**Supplementary Note: Side-chain changes in a three-helix minibinder against a GCN5-related N-acetyltransferase**

A leucine in a loop of the target, touched by two separate helices of the binder, was the most distinctive feature of this site. The target was a GCN5-related N-acetyltransferase from Eubacteriales, and the sequence used may be one domain of it. Enzymes of this family typically move an acetyl group from acetyl-coenzyme A to an amine. The binder was a 90-residue minibinder. All structures and binding outcomes described here were computed by a prediction model, not measured.

Target sequence: MVELRPVDKNNIDDVLTLEVHEYQKSYVSTVAESLAQAYAYNDNAYPFAVYSGDEIVGFIMMGYYEVKQYYTLWKFLIDKDHQRRGYGRQALALGIKFLKDRFDVDSVYTGVVPGNAVANRLYRSVGFVPTGLIELGMEEMRLVLSQEGQ

Starting binder sequence: VSKGEVIDIIIALHMAKRKSDEVIELAKELSDGSEIAKELLSLLEKEVKEFWDKVDSLDIEDEEDAEEIKEMINKMAVFLAETHEILEEQ

The leucine was the target's L136. In the starting model it was packed by D8 and A12 on the binder's helix 1 and by K70 and I73 on helix 3. Around it, the target offered three other kinds of surface: a helical face with Q37, A40 and Y41; an acidic residue, E33, near the polar K25, S26 and Y27; and exposed backbone at I134, L136 and G137. Helix 1 covered the helical face and the acid, with R18 forming a salt bridge to E33. On helix 3, N74 hydrogen-bonded to the exposed backbone. Each mutant below is compared with the parent, meaning the best design up to that point.

Mutant 1 combined R18A on helix 1 with N74A on helix 3. Predicted affinity fell sharply, and the parent was kept. In the parent, R18 made a salt bridge to the target's E33 and a hydrogen bond to the backbone of K25, while N74 hydrogen-bonded to the backbone of I134, L136 and G137. The mutant had no dependable modelled placement on the target. Alanine can replace neither set of polar contacts, which probably contributed, but the two changes were not separated.

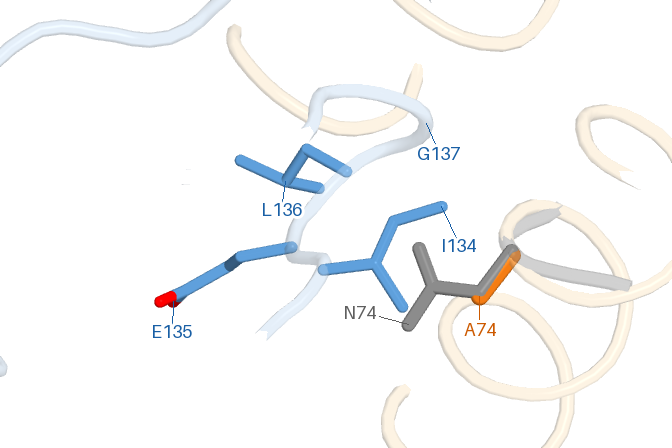
N74A laid onto the earlier design's pose, with the old side chain in gray, the new one in orange and the target's I134, E135, L136 and G137 in blue. Throughout, dashed lines are the polar contacts of just the one model drawn; the text goes by what most predictions agree on, which may be fewer bonds.

Mutant 2 carried one change, I9A on helix 1. It was predicted to be neutral, and the parent stayed in place. I9 sat at the edge of the interface, only grazing the target's L136, and A9 did the same. R18 gained a hydrogen bond to the backbone of V28, with no visible benefit. A side chain with so little contact probably had little to lose by being shortened.

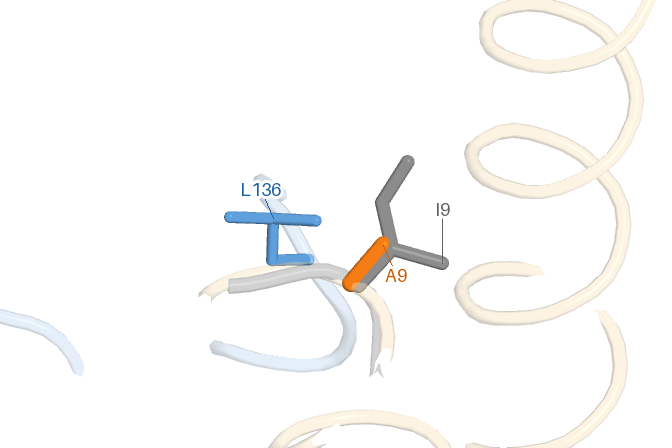
I9A beside the target's L136.

Mutant 3 carried H84E, near the far end of helix 3. This change was predicted to be beneficial, and the mutant became the new parent. Both H84 and E84 came only marginally close to the target's Y27, and I7 lost its packing on A40 elsewhere. The contacts therefore do not explain the gain.

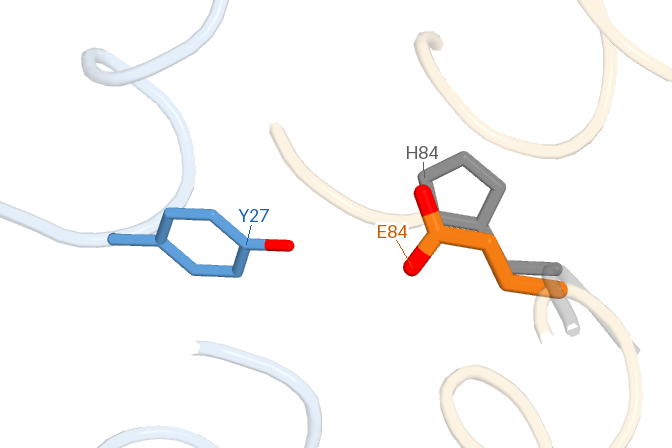
H84E near the target's Y27.

Mutant 4 paired E5M with I7A, both on helix 1. Predicted affinity fell, and the parent was retained. M5 made only slight contact with the target's Y41 and V67, little more than E5 had made with Y41. I7 had packed on Q37, whereas A7 held no steady contact, and N74 lost its packing on E135. The loss of nonpolar bulk at position 7 may have contributed, although E5M was not tested apart from it.

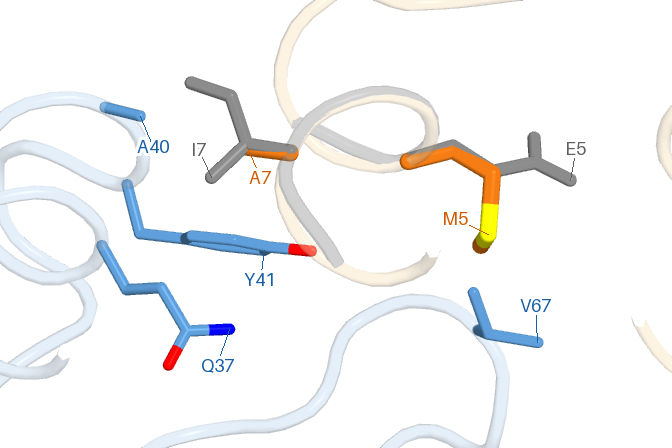
E5M and I7A near the target's Q37, A40, Y41 and V67.

Mutant 5 tested A12I alone, at a helix 1 position facing the target's L136. The change was predicted to be strongly deleterious, so the parent did not change. A12 had packed on L136, but with I12 the model found no reliable placement for the binder. Isoleucine is much larger than alanine, and the likely reason is that this close contact had no room for it.

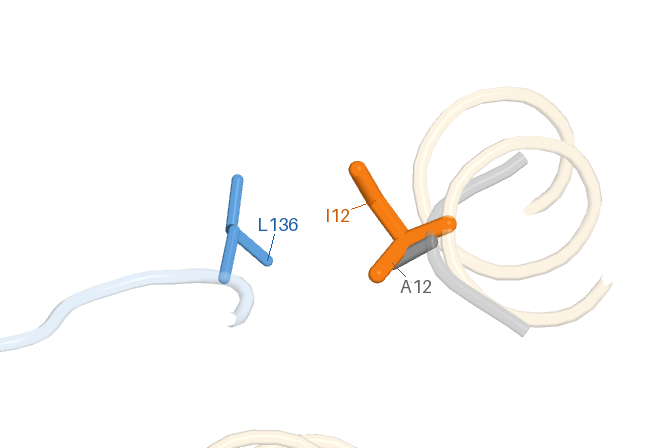
A12I facing the target's L136.

Mutant 6 returned to two earlier positions with R18Y and N74Y. A large fall in predicted affinity followed, and the parent was carried forward. R18 had bridged to the target's E33, bonded to the backbone of K25 and packed on S26; N74 had held the backbone of I134, L136 and G137. No trustworthy pose emerged with the two tyrosines. Tyrosine lacks arginine's positive charge and is far bulkier than asparagine, so either change could have been costly.

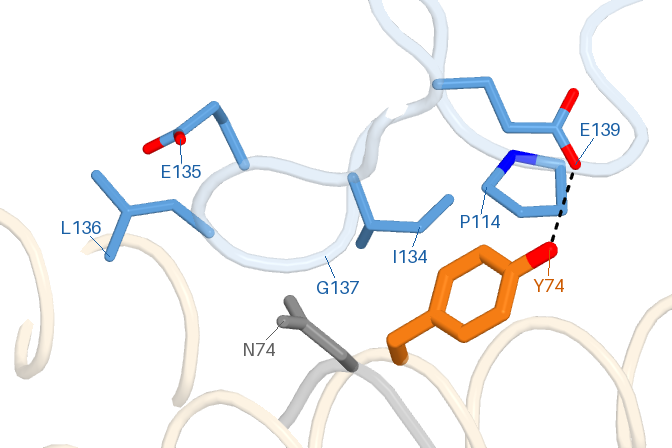
N74Y near the target's P114, I134, E135, L136, G137 and E139.

Mutant 7 joined G4A, near the start of helix 1, to K19R further along it. Predicted affinity rose, and this mutant became the parent. G4 had made a hydrogen bond to the target's Y41 through its own backbone; A4 instead packed on A40 and Y41. K19 had packed on S26 and hydrogen-bonded to Y27, while R19 packed on S26, Y27 and V113. I7 regained A40, D8 regained L136 and M15 reached V113, against the loss of N74's packing on E135. The broader packing may account for the gain, but the two changes cannot be credited separately.

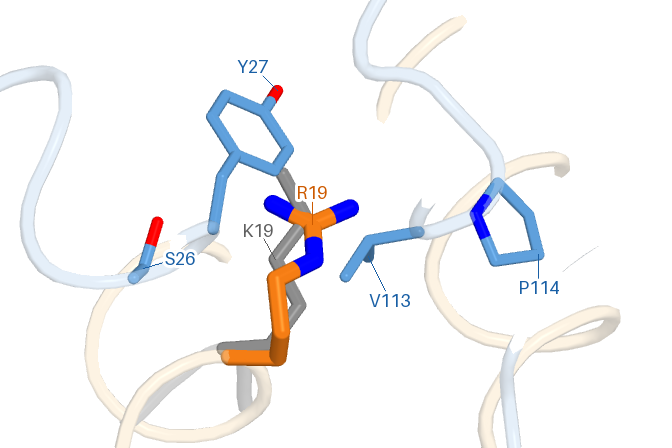
K19R near the target's S26, Y27, V113 and P114.

Mutant 8 combined I7V on helix 1 with I73E on helix 3. It was predicted to be strongly deleterious, leaving the parent as it was. I7 had packed on the target's A40 and I73 on L136; with both replaced, the modelled complex was no longer well defined. Placing a charged glutamate against a nonpolar leucine is a plausible cause, though the smaller valine at position 7 was not tested by itself.

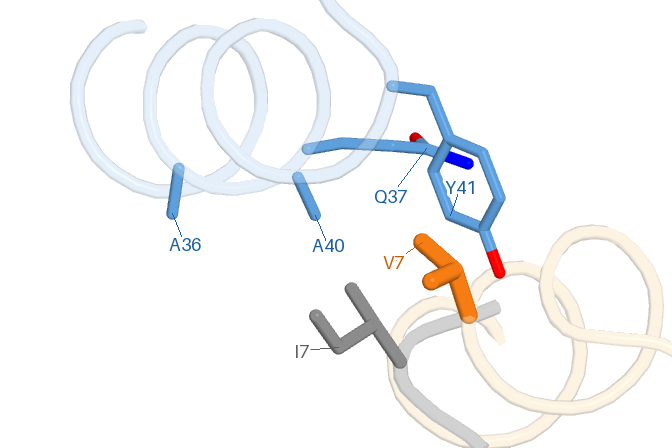
I7V near the target's A36, Q37, A40 and Y41.

Mutant 9 brought together H14R and E22A, both on helix 1. The pair was predicted to be beneficial, and the mutant replaced the parent. H14 had hydrogen-bonded to the target's E33; R14 packed on that residue and formed a salt bridge with it. E22 had packed on S26, which A22 scarcely reached. Arginine's positive charge suits an acidic partner and may have helped, but the contribution of E22A remains unknown.

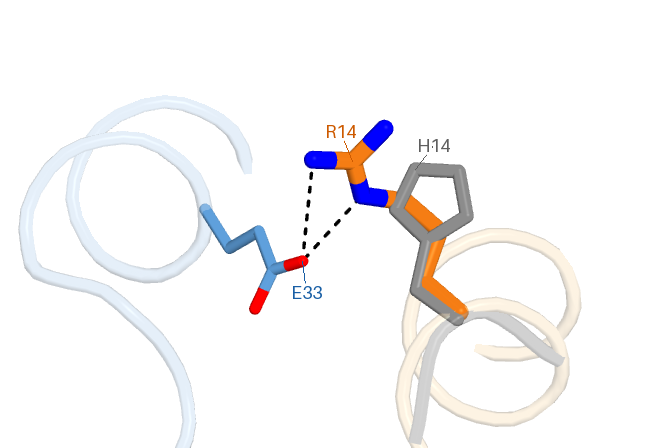
H14R near the target's E33.

Mutant 10 paired I9D on helix 1 with K70A on helix 3. Predicted affinity was essentially unchanged, and the parent was kept. D9, like I9, met the target's L136 only marginally. K70 had packed on L136, but A70 hardly touched it, and D8 also lost its packing there. The neutral result suggests that neither side chain was critical, although opposing effects could have cancelled.

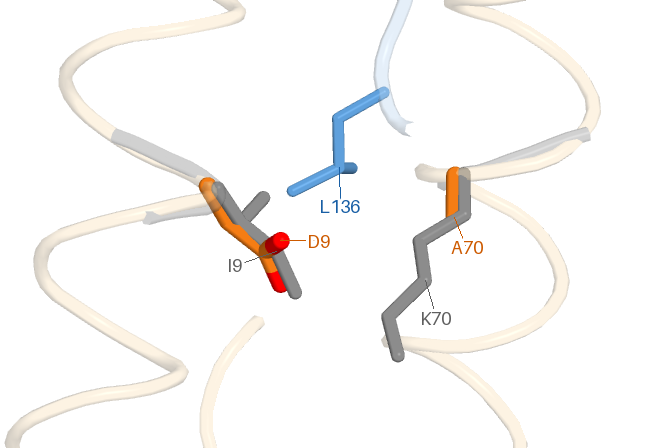
K70A and I9D around the target's L136.

Mutant 11 combined D8G on helix 1 with N74L on helix 3. Predicted affinity dropped heavily, and the parent remained. D8 had hydrogen-bonded to the target's Q37 and Y41 and packed on Y41 and L136. N74 had hydrogen-bonded to the backbone of I134, L136 and G137. The mutant settled into no convincing placement. Neither new side chain can form hydrogen bonds, a probable factor, but the pair does not show which loss mattered more.

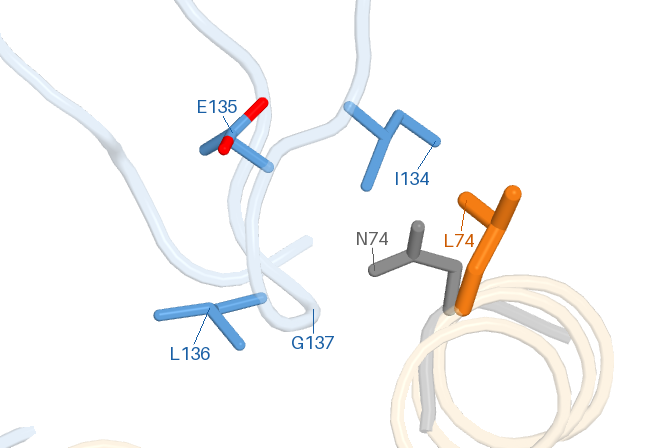
N74L near the target's I134, E135, L136 and G137.

Mutant 12 isolated position 74 with N74Q. The change was predicted to be deleterious, and the parent was not replaced. Q74 still packed on the target's I134 but lost all the hydrogen bonds to the backbone of I134, L136 and G137. D8 gained a hydrogen bond to Y65 and gave up its packing on L136. Glutamine has the same amide group on a longer side chain, so the extra length probably spoiled the fit.

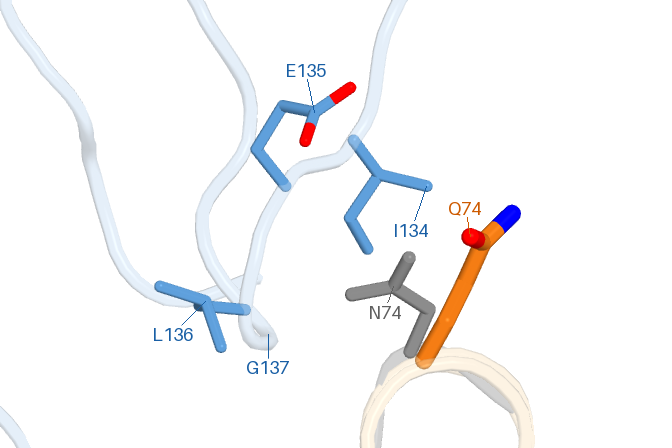
N74Q near the target's I134, E135, L136 and G137.

Mutant 13 carried A12V and R14H on helix 1. Predicted affinity fell, and the parent was unchanged. V12 still packed on the target's L136, while H14 kept a hydrogen bond to E33 but not the salt bridge. D8 exchanged its packing on L136 for a hydrogen bond to Y65, and M15 exchanged V113 for M138. Valine's extra bulk at position 12 may have disturbed the fit, though R14H could also have contributed.

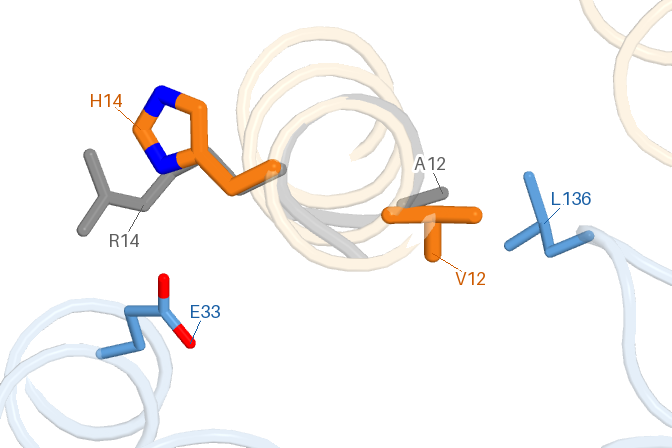
R14H and A12V near the target's E33 and L136.

Mutant 14 combined I7L with R14A, again on helix 1. The result was predicted to be neutral, so the parent stayed. L7 packed on the target's A36 and Q37 instead of A40. A14 barely met E33, ending the salt bridge there. D8 gained packing on Y65 and a hydrogen bond to it, but lost its packing on L136. Leucine is as large and nonpolar as isoleucine, which may be why position 7 tolerated it.

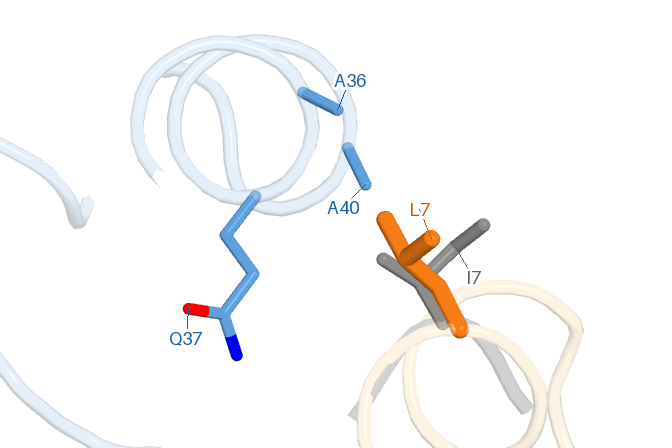
I7L near the target's A36, Q37 and A40.

Mutant 15 joined D8I to M15L on helix 1. It was predicted to be strongly deleterious, and the parent held. D8 had bonded to the target's Q37 and Y41; M15 had packed on Y27, V28 and V113. The model gave no firm placement for the mutant. Isoleucine cannot replace the aspartate's hydrogen bonds, a likely part of the cost, while the effect of M15L stayed unresolved.

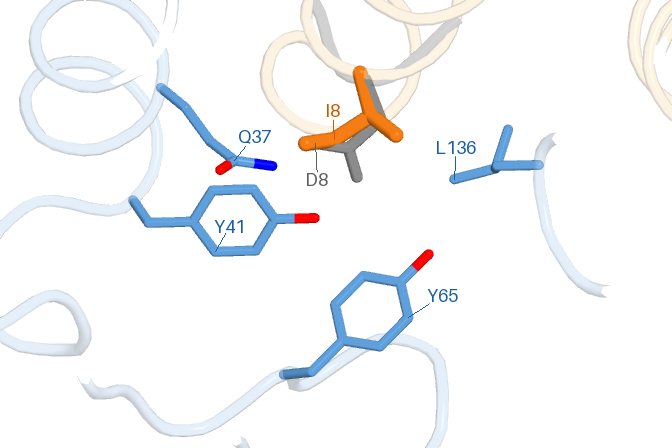
D8I laid onto the earlier design's pose, near the target's Q37, Y41, Y65 and L136.

Mutant 16 paired D8V with K70Y. Predicted affinity again fell a long way, and the parent was retained. This time a pose was available: V8 packed on the target's Y65 and L136 but made no hydrogen bond to Q37 or Y41. Y70 still packed on L136. I11 and R14 lost their packing on E33, and R18 lost its bond to the backbone of V28. The loss of polar pairing at position 8 is the likelier cause, but K70Y was not excluded.

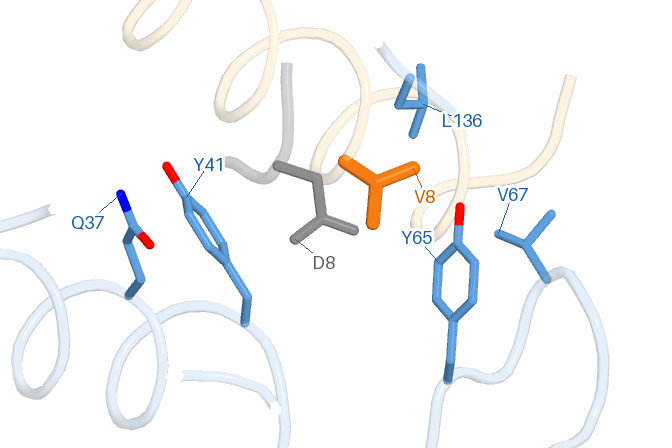
D8V near the target's Q37, Y41, Y65, V67 and L136.

Mutant 17 combined D8Q on helix 1 with E84L on helix 3. The predicted effect was strongly deleterious, and the parent was kept. Q8 preserved the hydrogen bond to the target's Y41 but lost the one to Q37, and it packed on Y41 and Y65. E84, by then hydrogen-bonded to Y27, gave way to a leucine that hardly touched it. I7 also lost A40, and I11 and R14 lost E33. Glutamine is longer than aspartate and uncharged, so it was probably an imperfect substitute, but the two changes were not separated.

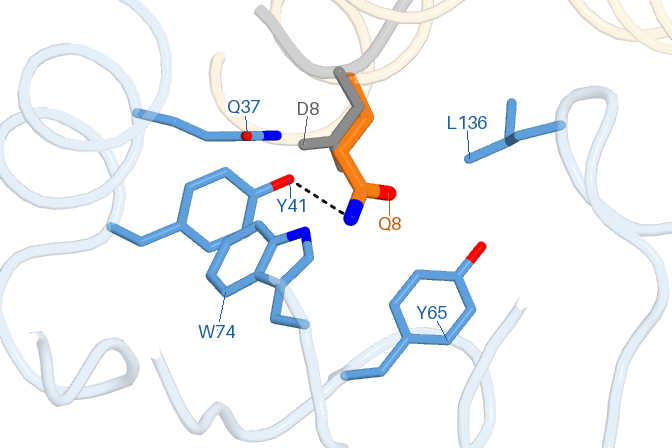
D8Q near the target's Q37, Y41, Y65, W74 and L136.

The best design overall was mutant 9, which also carried the changes from mutants 3 and 7. It differed from the starting design by G4A, H14R, K19R, E22A and H84E, and its predicted affinity was far higher.

Final binder sequence: VSKAEVIDIIIALRMAKRRSDAVIELAKELSDGSEIAKELLSLLEKEVKEFWDKVDSLDIEDEEDAEEIKEMINKMAVFLAETEEILEEQ

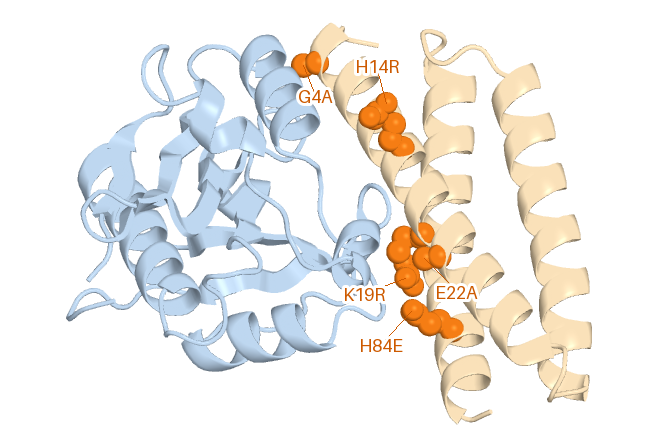
The whole final complex, with the target in pale blue, the binder in pale orange and the side chains that differ from the start as orange spheres.

The predictions favored a binder that met each part of this target with a different kind of side chain. Against the target's L136, position 12 needed to be small: isoleucine alone was very costly, and valine was unfavorable in a pair. Position 73 packed on the same leucine and appeared to need a nonpolar residue, although its only replacement, glutamate, was tested alongside another change.

Position 74 called for asparagine, whose side chain reached the target's backbone at I134, L136 and G137. Even the closely related glutamine lowered predicted affinity when tested alone. Position 8 favored aspartate, paired with the target's Q37 and Y41. Glycine, isoleucine, valine and glutamine all accompanied large losses, but always with a second change.

Near the target's E33, the predictions favored arginine at position 18, though it was only ever replaced together with N74. Arginine at position 14 came with a gain, yet its loss was tolerated beside I7L, so it looked helpful rather than essential. Position 7 seemed to want a large aliphatic residue, isoleucine or leucine, over the target's Q37 and A40. Arginine at 19 and alanine at 4 were favored as a pair, and glutamate at 84 was favored by itself. Position 9 was permissive, and position 70 tolerated alanine in the one pair that tested it. The main things to avoid were bulk at position 12, loss of the polar side chains at 8 and 74, and, more tentatively, charge at position 73.